# Side-chain preferences of an antibody Fv modelled against GreA

The target was the transcription elongation factor GreA from Corynebacterium: MADNQTTWLTQESFDRLNDELNALKANRPALAAEINERREEGDLKENGGYHAAREQQGQEEARIAYLEELLDSATIGEAPQESGVALVGSVVHIYYDGDEDDKETFLIGTRGLESSNPDLETYSTDAPLGAALVGAKEGETREYKSPTGDTISVTLVKAEPYDPDRDVPRAEQ

The starting binder was an antibody Fv: VH: QVQLVQSGAEVRKPGASVKVSCKASGDTFSDFIYSWVRQAPGQGLEWMGGIDPLLEMLNYAQAFQGRVTITANESTSTAYMELSSLRSEDTAIYYCARSDTLFYPFEYWGAGTLVTVSS VL: DIQMTQSPSTLSASIGDRVTITCRASEGIKDQLAWYQQKPGKAPKLLIYKASTLQSGAPSRFSGSGSGTDFTLTISSLQPDDFATYYCQQYKDLPTTFGGGTKLEIK

The site was almost entirely helical, spanning Lys25 to Arg39 and Tyr50 to Glu61, with Leu44 contributed by the loop between them. Its arginines, Arg28, Arg39 and Arg54, each began with an antibody aspartate as a partner. Heavy- and light-chain residues carry the prefixes H: and L: and are numbered sequentially along each chain; residues without a prefix belong to GreA.

All structures and outcomes here were computed, and none was tested experimentally. Each variant introduced one mutation into the running best and was compared with it.

## CDR-H2 and the tip of CDR-H3

On mutation of H:Leu55 to Thr, predicted affinity for the target decreased. The leucine in CDR-H2 had rested against Glu55, whereas threonine only grazed that residue and Arg54. A shorter, more polar side chain probably covered less of the aliphatic stems of these charged residues. Elsewhere, H:Leu102 gained contact with Glu61, and H:Asp100 lost its hydrogen bond to Asn36. The starting design remained the running best.

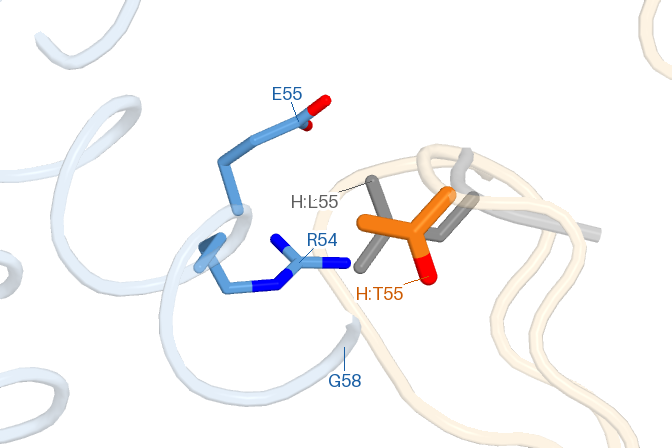
H:Leu55 to Thr beside Arg54, Glu55 and Gly58, with the old side chain in gray, the new one in orange and the target's residues in blue. The close-ups each come from a single predicted structure, whose polar contacts are dashed; some don't hold up in repeat predictions, and the text doesn't count them.

The mutation H:Leu102 to Gly was flagged for a large predicted loss of affinity. This CDR-H3 residue had formed a backbone hydrogen bond with Gln57, but the variant could not be placed reliably on the target. Since glycine retains the backbone groups, the loss may have reflected missing hydrophobic bulk or a more flexible loop.

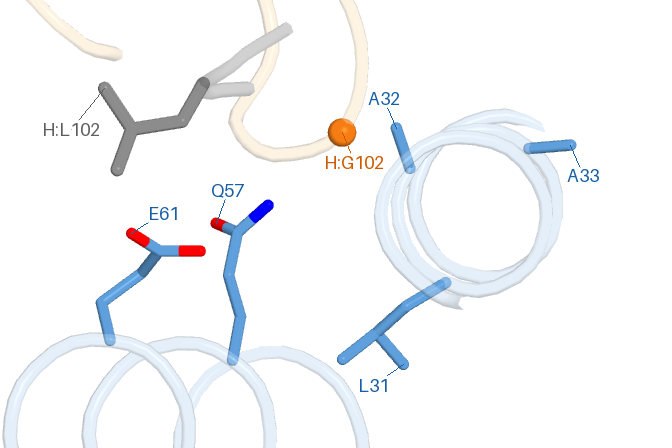
H:Leu102 to Gly, laid onto the earlier design's pose, with Leu31, Ala32, Ala33, Gln57 and Glu61.

The H:Phe103 to Tyr variant was predicted to be far less able to bind. Phenylalanine had lain against Arg28 and Glu61. Tyrosine preserved that packing and added hydrogen bonds to both residues, while H:Leu102 also reached Glu61. These contacts did not explain the result, although stripping water from a hydroxyl and its charged neighbours can cost more than the new bonds return.

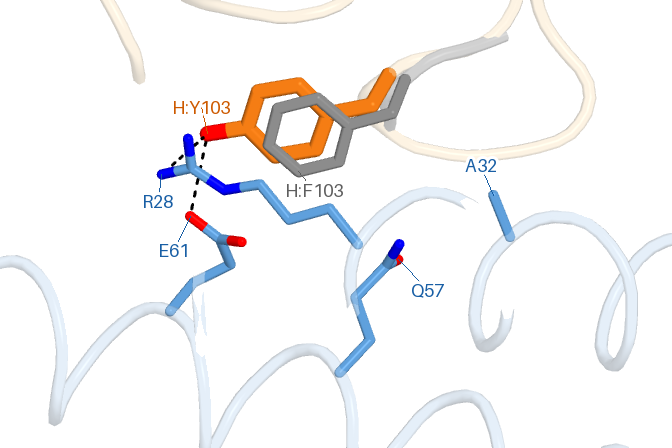
H:Phe103 to Tyr with Arg28, Ala32, Gln57 and Glu61.

## The aspartates facing Arg28 and Arg54

The computed effect of L:Asp93 to Ser on binding was negative. The aspartate in CDR-L3 had formed a salt bridge with Arg28, which the short, neutral serine scarcely reached. H:Leu102 again picked up Glu61, but this apparently did not compensate for the missing charge pair.

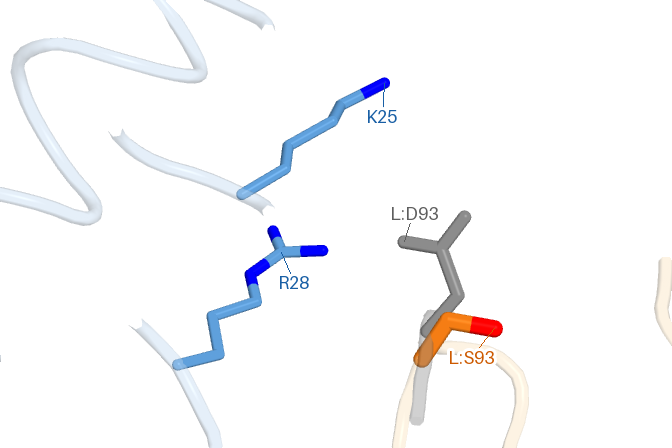
L:Asp93 to Ser with Lys25 and Arg28.

Changing H:Asp52 to Gln made binding much weaker in the prediction. The original CDR-H2 carboxylate had paired with Arg54, and no dependable binding arrangement emerged for the variant. Glutamine can donate and accept hydrogen bonds, but it is uncharged and one carbon longer. The result suggested that this salt bridge helped to position the antibody, though the effects of charge and length could not be separated.

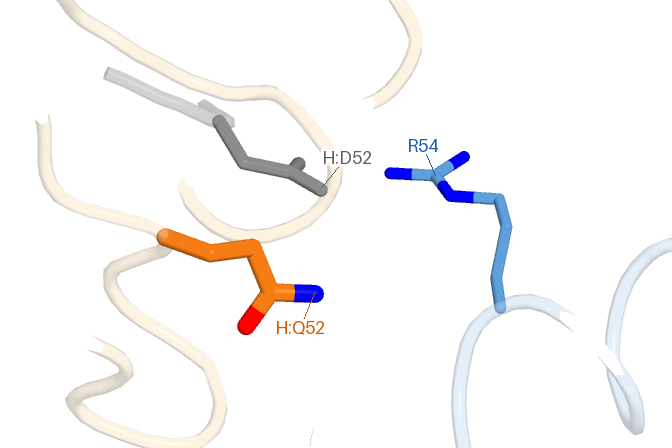
H:Asp52 to Gln with Arg54.

## CDR-H3 along the helices

With H:Leu102 to Ser, modelled binding came out far weaker than for the running best. In place of the leucine's backbone hydrogen bond to Gln57, there was only an uncertain placement of the antibody. Serine is less flexible than glycine yet fared similarly, which pointed towards the loss of the leucine side chain as their shared problem.

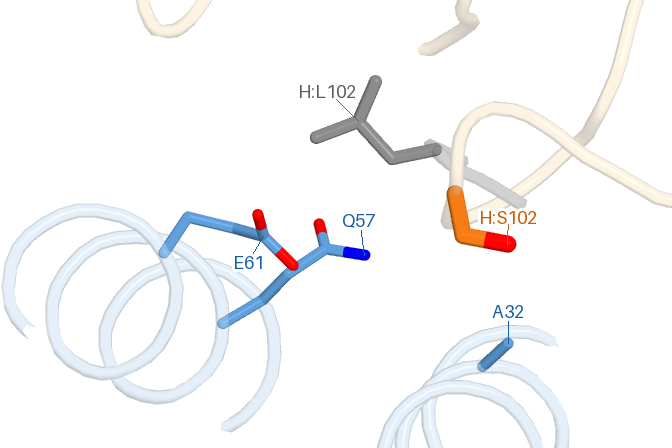
H:Leu102 to Ser with Ala32, Gln57 and Glu61.

When H:Thr101 was changed to Ile, predicted affinity fell sharply. Threonine had sat against Ile35, while the isoleucine variant found no convincing position on GreA. A hydrophobic residue would ordinarily suit such a neighbour, so the additional length of isoleucine may have crowded the space beside the helix.

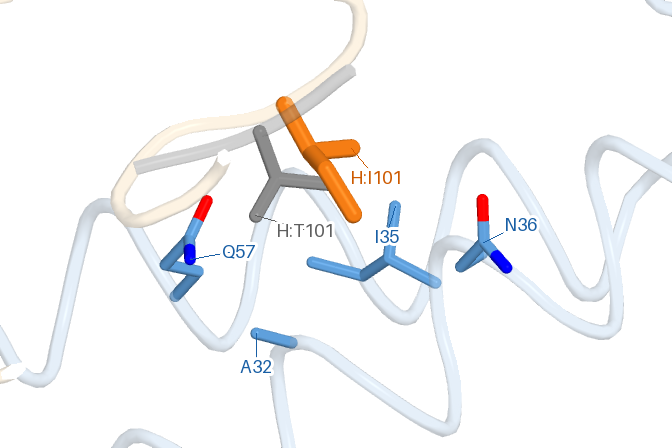
H:Thr101 to Ile with Ala32, Ile35, Asn36 and Gln57.

The mutation H:Thr101 to Val registered a predicted gain in affinity. Where threonine had contacted only Ile35, valine fitted against Ala32, Ile35 and Asn36, and the adjacent H:Leu102 met Glu61. Valine has nearly the shape of threonine, with a methyl in place of the hydroxyl, and so plausibly matched this largely nonpolar patch without isoleucine's bulk.

The gain came despite the loss of the hydrogen bonds from H:Asp100 and H:Tyr104 to Asn36, and of the backbone hydrogen bond between H:Asp31 and Tyr50. This variant became the running best, and H:Val101 was carried forward.

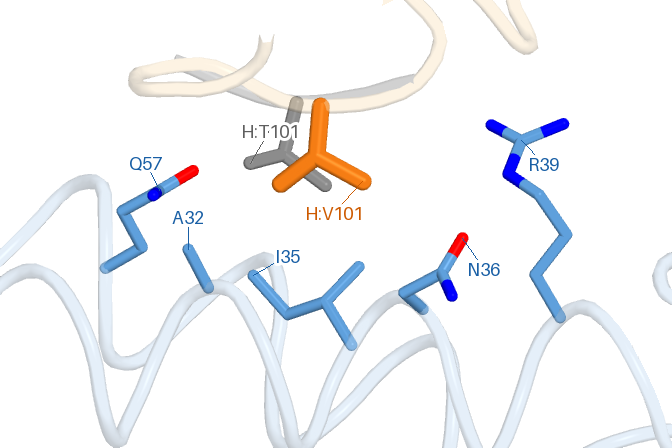
H:Thr101 to Val with Ala32, Ile35, Asn36, Arg39 and Gln57.

Replacing H:Phe103 with Pro was expected to leave the antibody much less able to bind. The aromatic ring had spanned Arg28 and Glu61, whereas the proline variant gave no trustworthy model of the complex. Proline offers little reach, lacks a backbone amide hydrogen and restricts the main chain, so it may have both removed the packing and distorted CDR-H3.

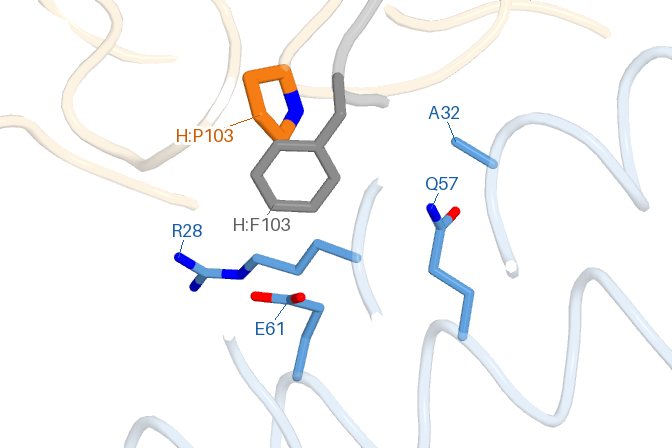
H:Phe103 to Pro, laid onto the earlier design's pose, with Arg28, Ala32, Gln57 and Glu61.

The effect of H:Asp100 to Trp on predicted binding was strongly negative. In the running best, the aspartate lay against Arg39. Tryptophan kept this contact and added a backbone hydrogen bond with Tyr50, but the surrounding interface shifted. H:Asp31 exchanged its backbone hydrogen bond with Arg39 for others with Tyr50 and Arg54, and H:Tyr104 recovered its bond to Asn36. Meanwhile, H:Phe32 lost contact with Arg39, and H:Leu55 with Arg54. The bulky indole probably disturbed the fit of CDR-H1 around Arg39, and it also removed a complementary charge.

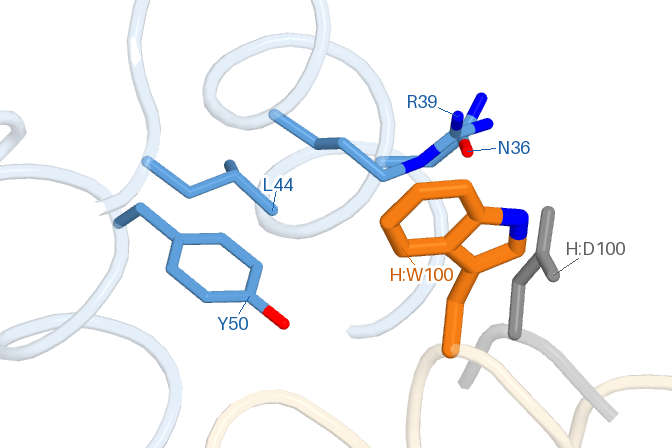
H:Asp100 to Trp with Asn36, Arg39, Leu44 and Tyr50.

According to the prediction, H:Tyr104 to Trp weakened binding. Tyrosine had covered Ala32 and Asn36, and tryptophan extended this footprint to Ala33. However, H:Val101 lost contact with Asn36 and H:Leu102 no longer nestled against Gln57. The larger ring seemed to have gained its surface at the expense of the rest of the loop.

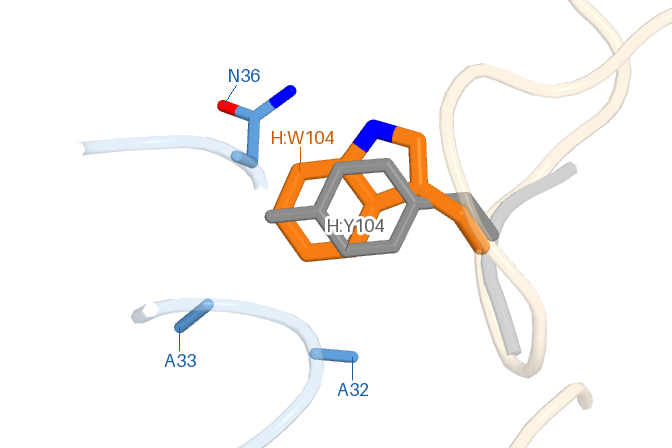
H:Tyr104 to Trp with Ala32, Ala33 and Asn36.

## CDR-L1 at the rim

With L:Lys30 to Ile, computed binding came out stronger than for the running best. This CDR-L1 position was peripheral: lysine had just brushed Ala26, and isoleucine made similarly faint contact with Pro29. Such marginal contacts did not account for the gain. Removing a positive charge near Lys25 and Arg28 may have helped, as may a subtle change in the loop's conformation. The variant became the running best, carrying L:Ile30 alongside H:Val101.

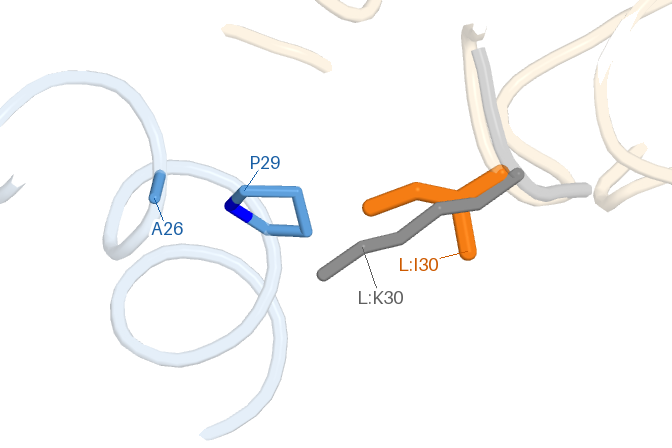
L:Lys30 to Ile with Ala26 and Pro29.

## The hydrophobic residues of the heavy chain

After mutation of H:Phe103 to Met, expected affinity decreased. Methionine retained the contact with Arg28 but lost that with Glu61. Elsewhere, H:Met57 gained contact with Gly58, and H:Asp100 exchanged its backbone hydrogen bond with Arg39 for a salt bridge. The penalty was smaller than for tyrosine or proline, consistent with a position that preferred a sizeable nonpolar group and was best spanned by a flat ring.

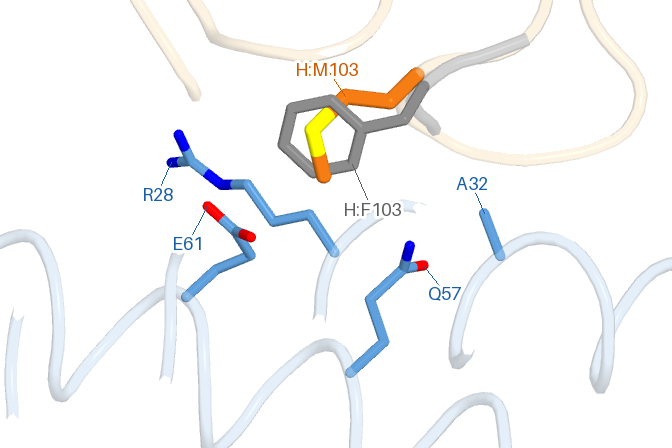
H:Phe103 to Met with Arg28, Ala32, Gln57 and Glu61.

The mutation H:Leu102 to Asp drew a prediction of severely reduced affinity. In the running best, leucine lay against Gln57 and Glu61 in addition to making its backbone hydrogen bond with Gln57. With aspartate, the antibody's position became uncertain. A carboxylate here would remove hydrophobic surface and could also be repelled by Glu61.

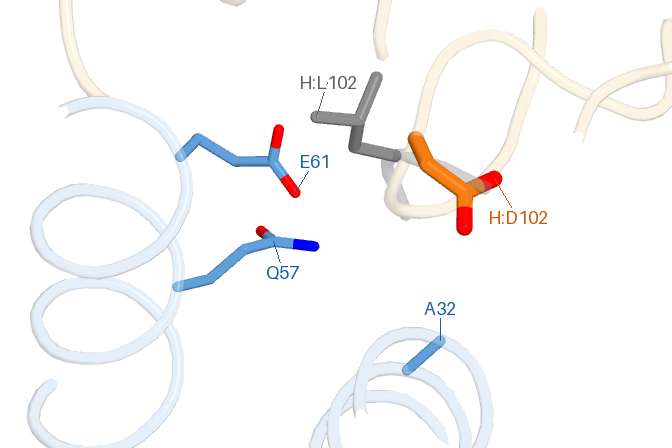
H:Leu102 to Asp with Ala32, Gln57 and Glu61.

The H:Val101 to Leu variant was judged by the model to be far less able to bind. Valine's close fit against Ala32, Ile35 and Asn36 gave way to an unreliable placement. Leucine and isoleucine branch differently, but each is one carbon larger than valine. Their similar outcomes suggested a tight size limit, within which a nonpolar side chain was preferred.

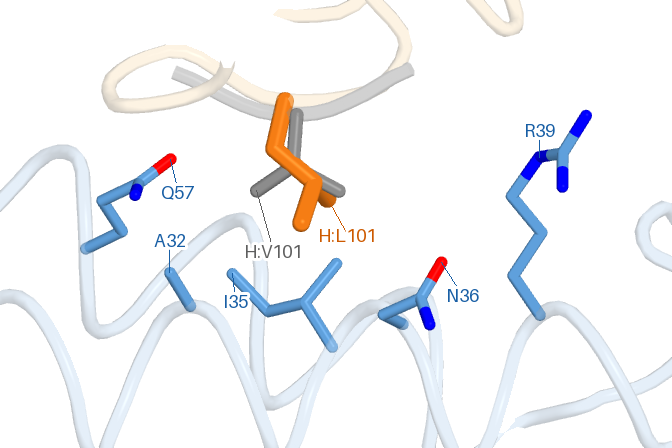
H:Val101 to Leu with Ala32, Ile35, Asn36, Arg39 and Gln57.

The modelled effect of H:Leu102 to Asn on binding was sharply negative. The leucine's contacts with Gln57 and Glu61 could not be traced in the variant, which had no well-defined bound arrangement. Asparagine branches like leucine and is neutral, so charge repulsion could not be the general explanation at this position. Glycine, serine, aspartate and asparagine all lacked a substantial hydrophobic side chain, which was the simplest reading of their outcomes.

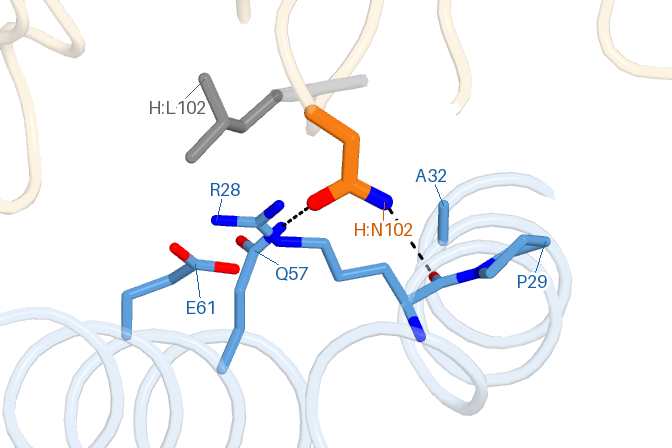
H:Leu102 to Asn with Arg28, Pro29, Ala32, Gln57 and Glu61.

In the calculation, H:Leu55 to Phe made binding weaker. Both side chains lay against Arg54 and Glu55, and the variant even gained a salt bridge from H:Asp31 to Arg54 and a contact from H:Met57 to Gly58. The contacts therefore offered no explanation. Taken with the threonine variant, the result hinted that a medium-sized aliphatic residue suited this surface.

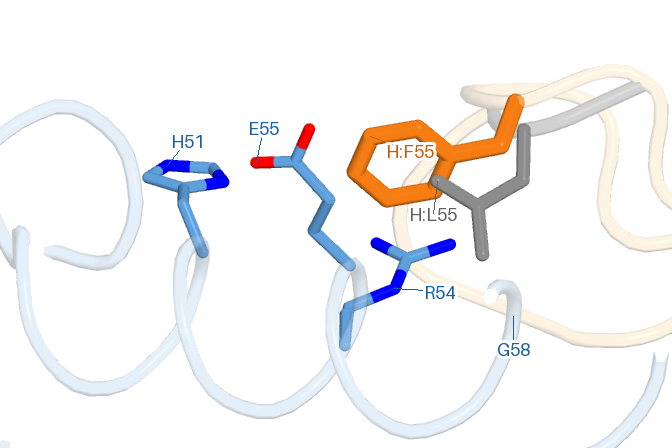
H:Leu55 to Phe with His51, Arg54, Glu55 and Gly58.

## The resulting complex

The best design overall combined H:Thr101 to Val with L:Lys30 to Ile. It was predicted to bind far better than the starting Fv, although its interface was modelled with only moderate confidence.

Its sequence was: VH: QVQLVQSGAEVRKPGASVKVSCKASGDTFSDFIYSWVRQAPGQGLEWMGGIDPLLEMLNYAQAFQGRVTITANESTSTAYMELSSLRSEDTAIYYCARSDVLFYPFEYWGAGTLVTVSS VL: DIQMTQSPSTLSASIGDRVTITCRASEGIIDQLAWYQQKPGKAPKLLIYKASTLQSGAPSRFSGSGSGTDFTLTISSLQPDDFATYYCQQYKDLPTTFGGGTKLEIK

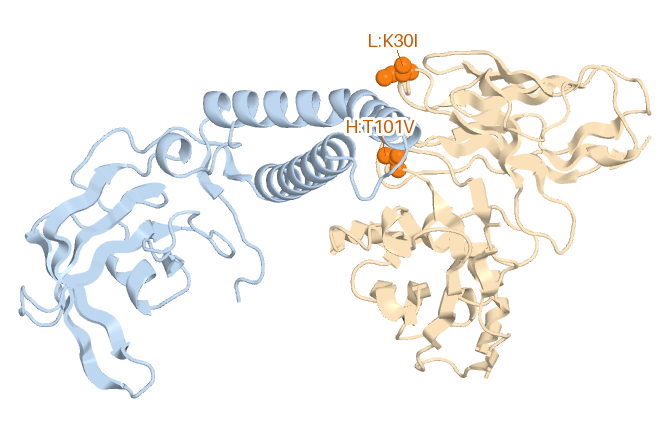
The whole final complex, with GreA in pale blue, the Fv in pale orange and the side chains that differ from the start as orange spheres.

## What GreA asked of a binder

The predictions favoured a closely fitted, hydrophobic CDR-H3. H:101 called for a small nonpolar side chain, valine, against Ala32, Ile35 and Asn36. At H:102, leucine beside Gln57 and Glu61 was preferred to every small or polar replacement tried. H:103 favoured an unsubstituted phenyl ring across Arg28 and Glu61, and H:104 favoured tyrosine over tryptophan at Ala32 and Asn36.

Around this core, the models favoured aspartates facing the arginines: H:Asp52 at Arg54, L:Asp93 at Arg28 and H:Asp100 beside Arg39. Leucine was preferred at H:55, and isoleucine over lysine at L:30. H:Ser30, H:Asp31, H:Phe32, H:Leu54, H:Met57 and L:Gln32 also contacted the target but were not varied.

The predictions argued against neutralising those aspartates, enlarging H:100, H:101 or H:104, making H:102 small or polar, and placing a hydroxyl or proline at H:103. Additional hydrogen bonds were no guarantee of better predicted binding, and side chains of the appropriate size and polarity appeared to matter more.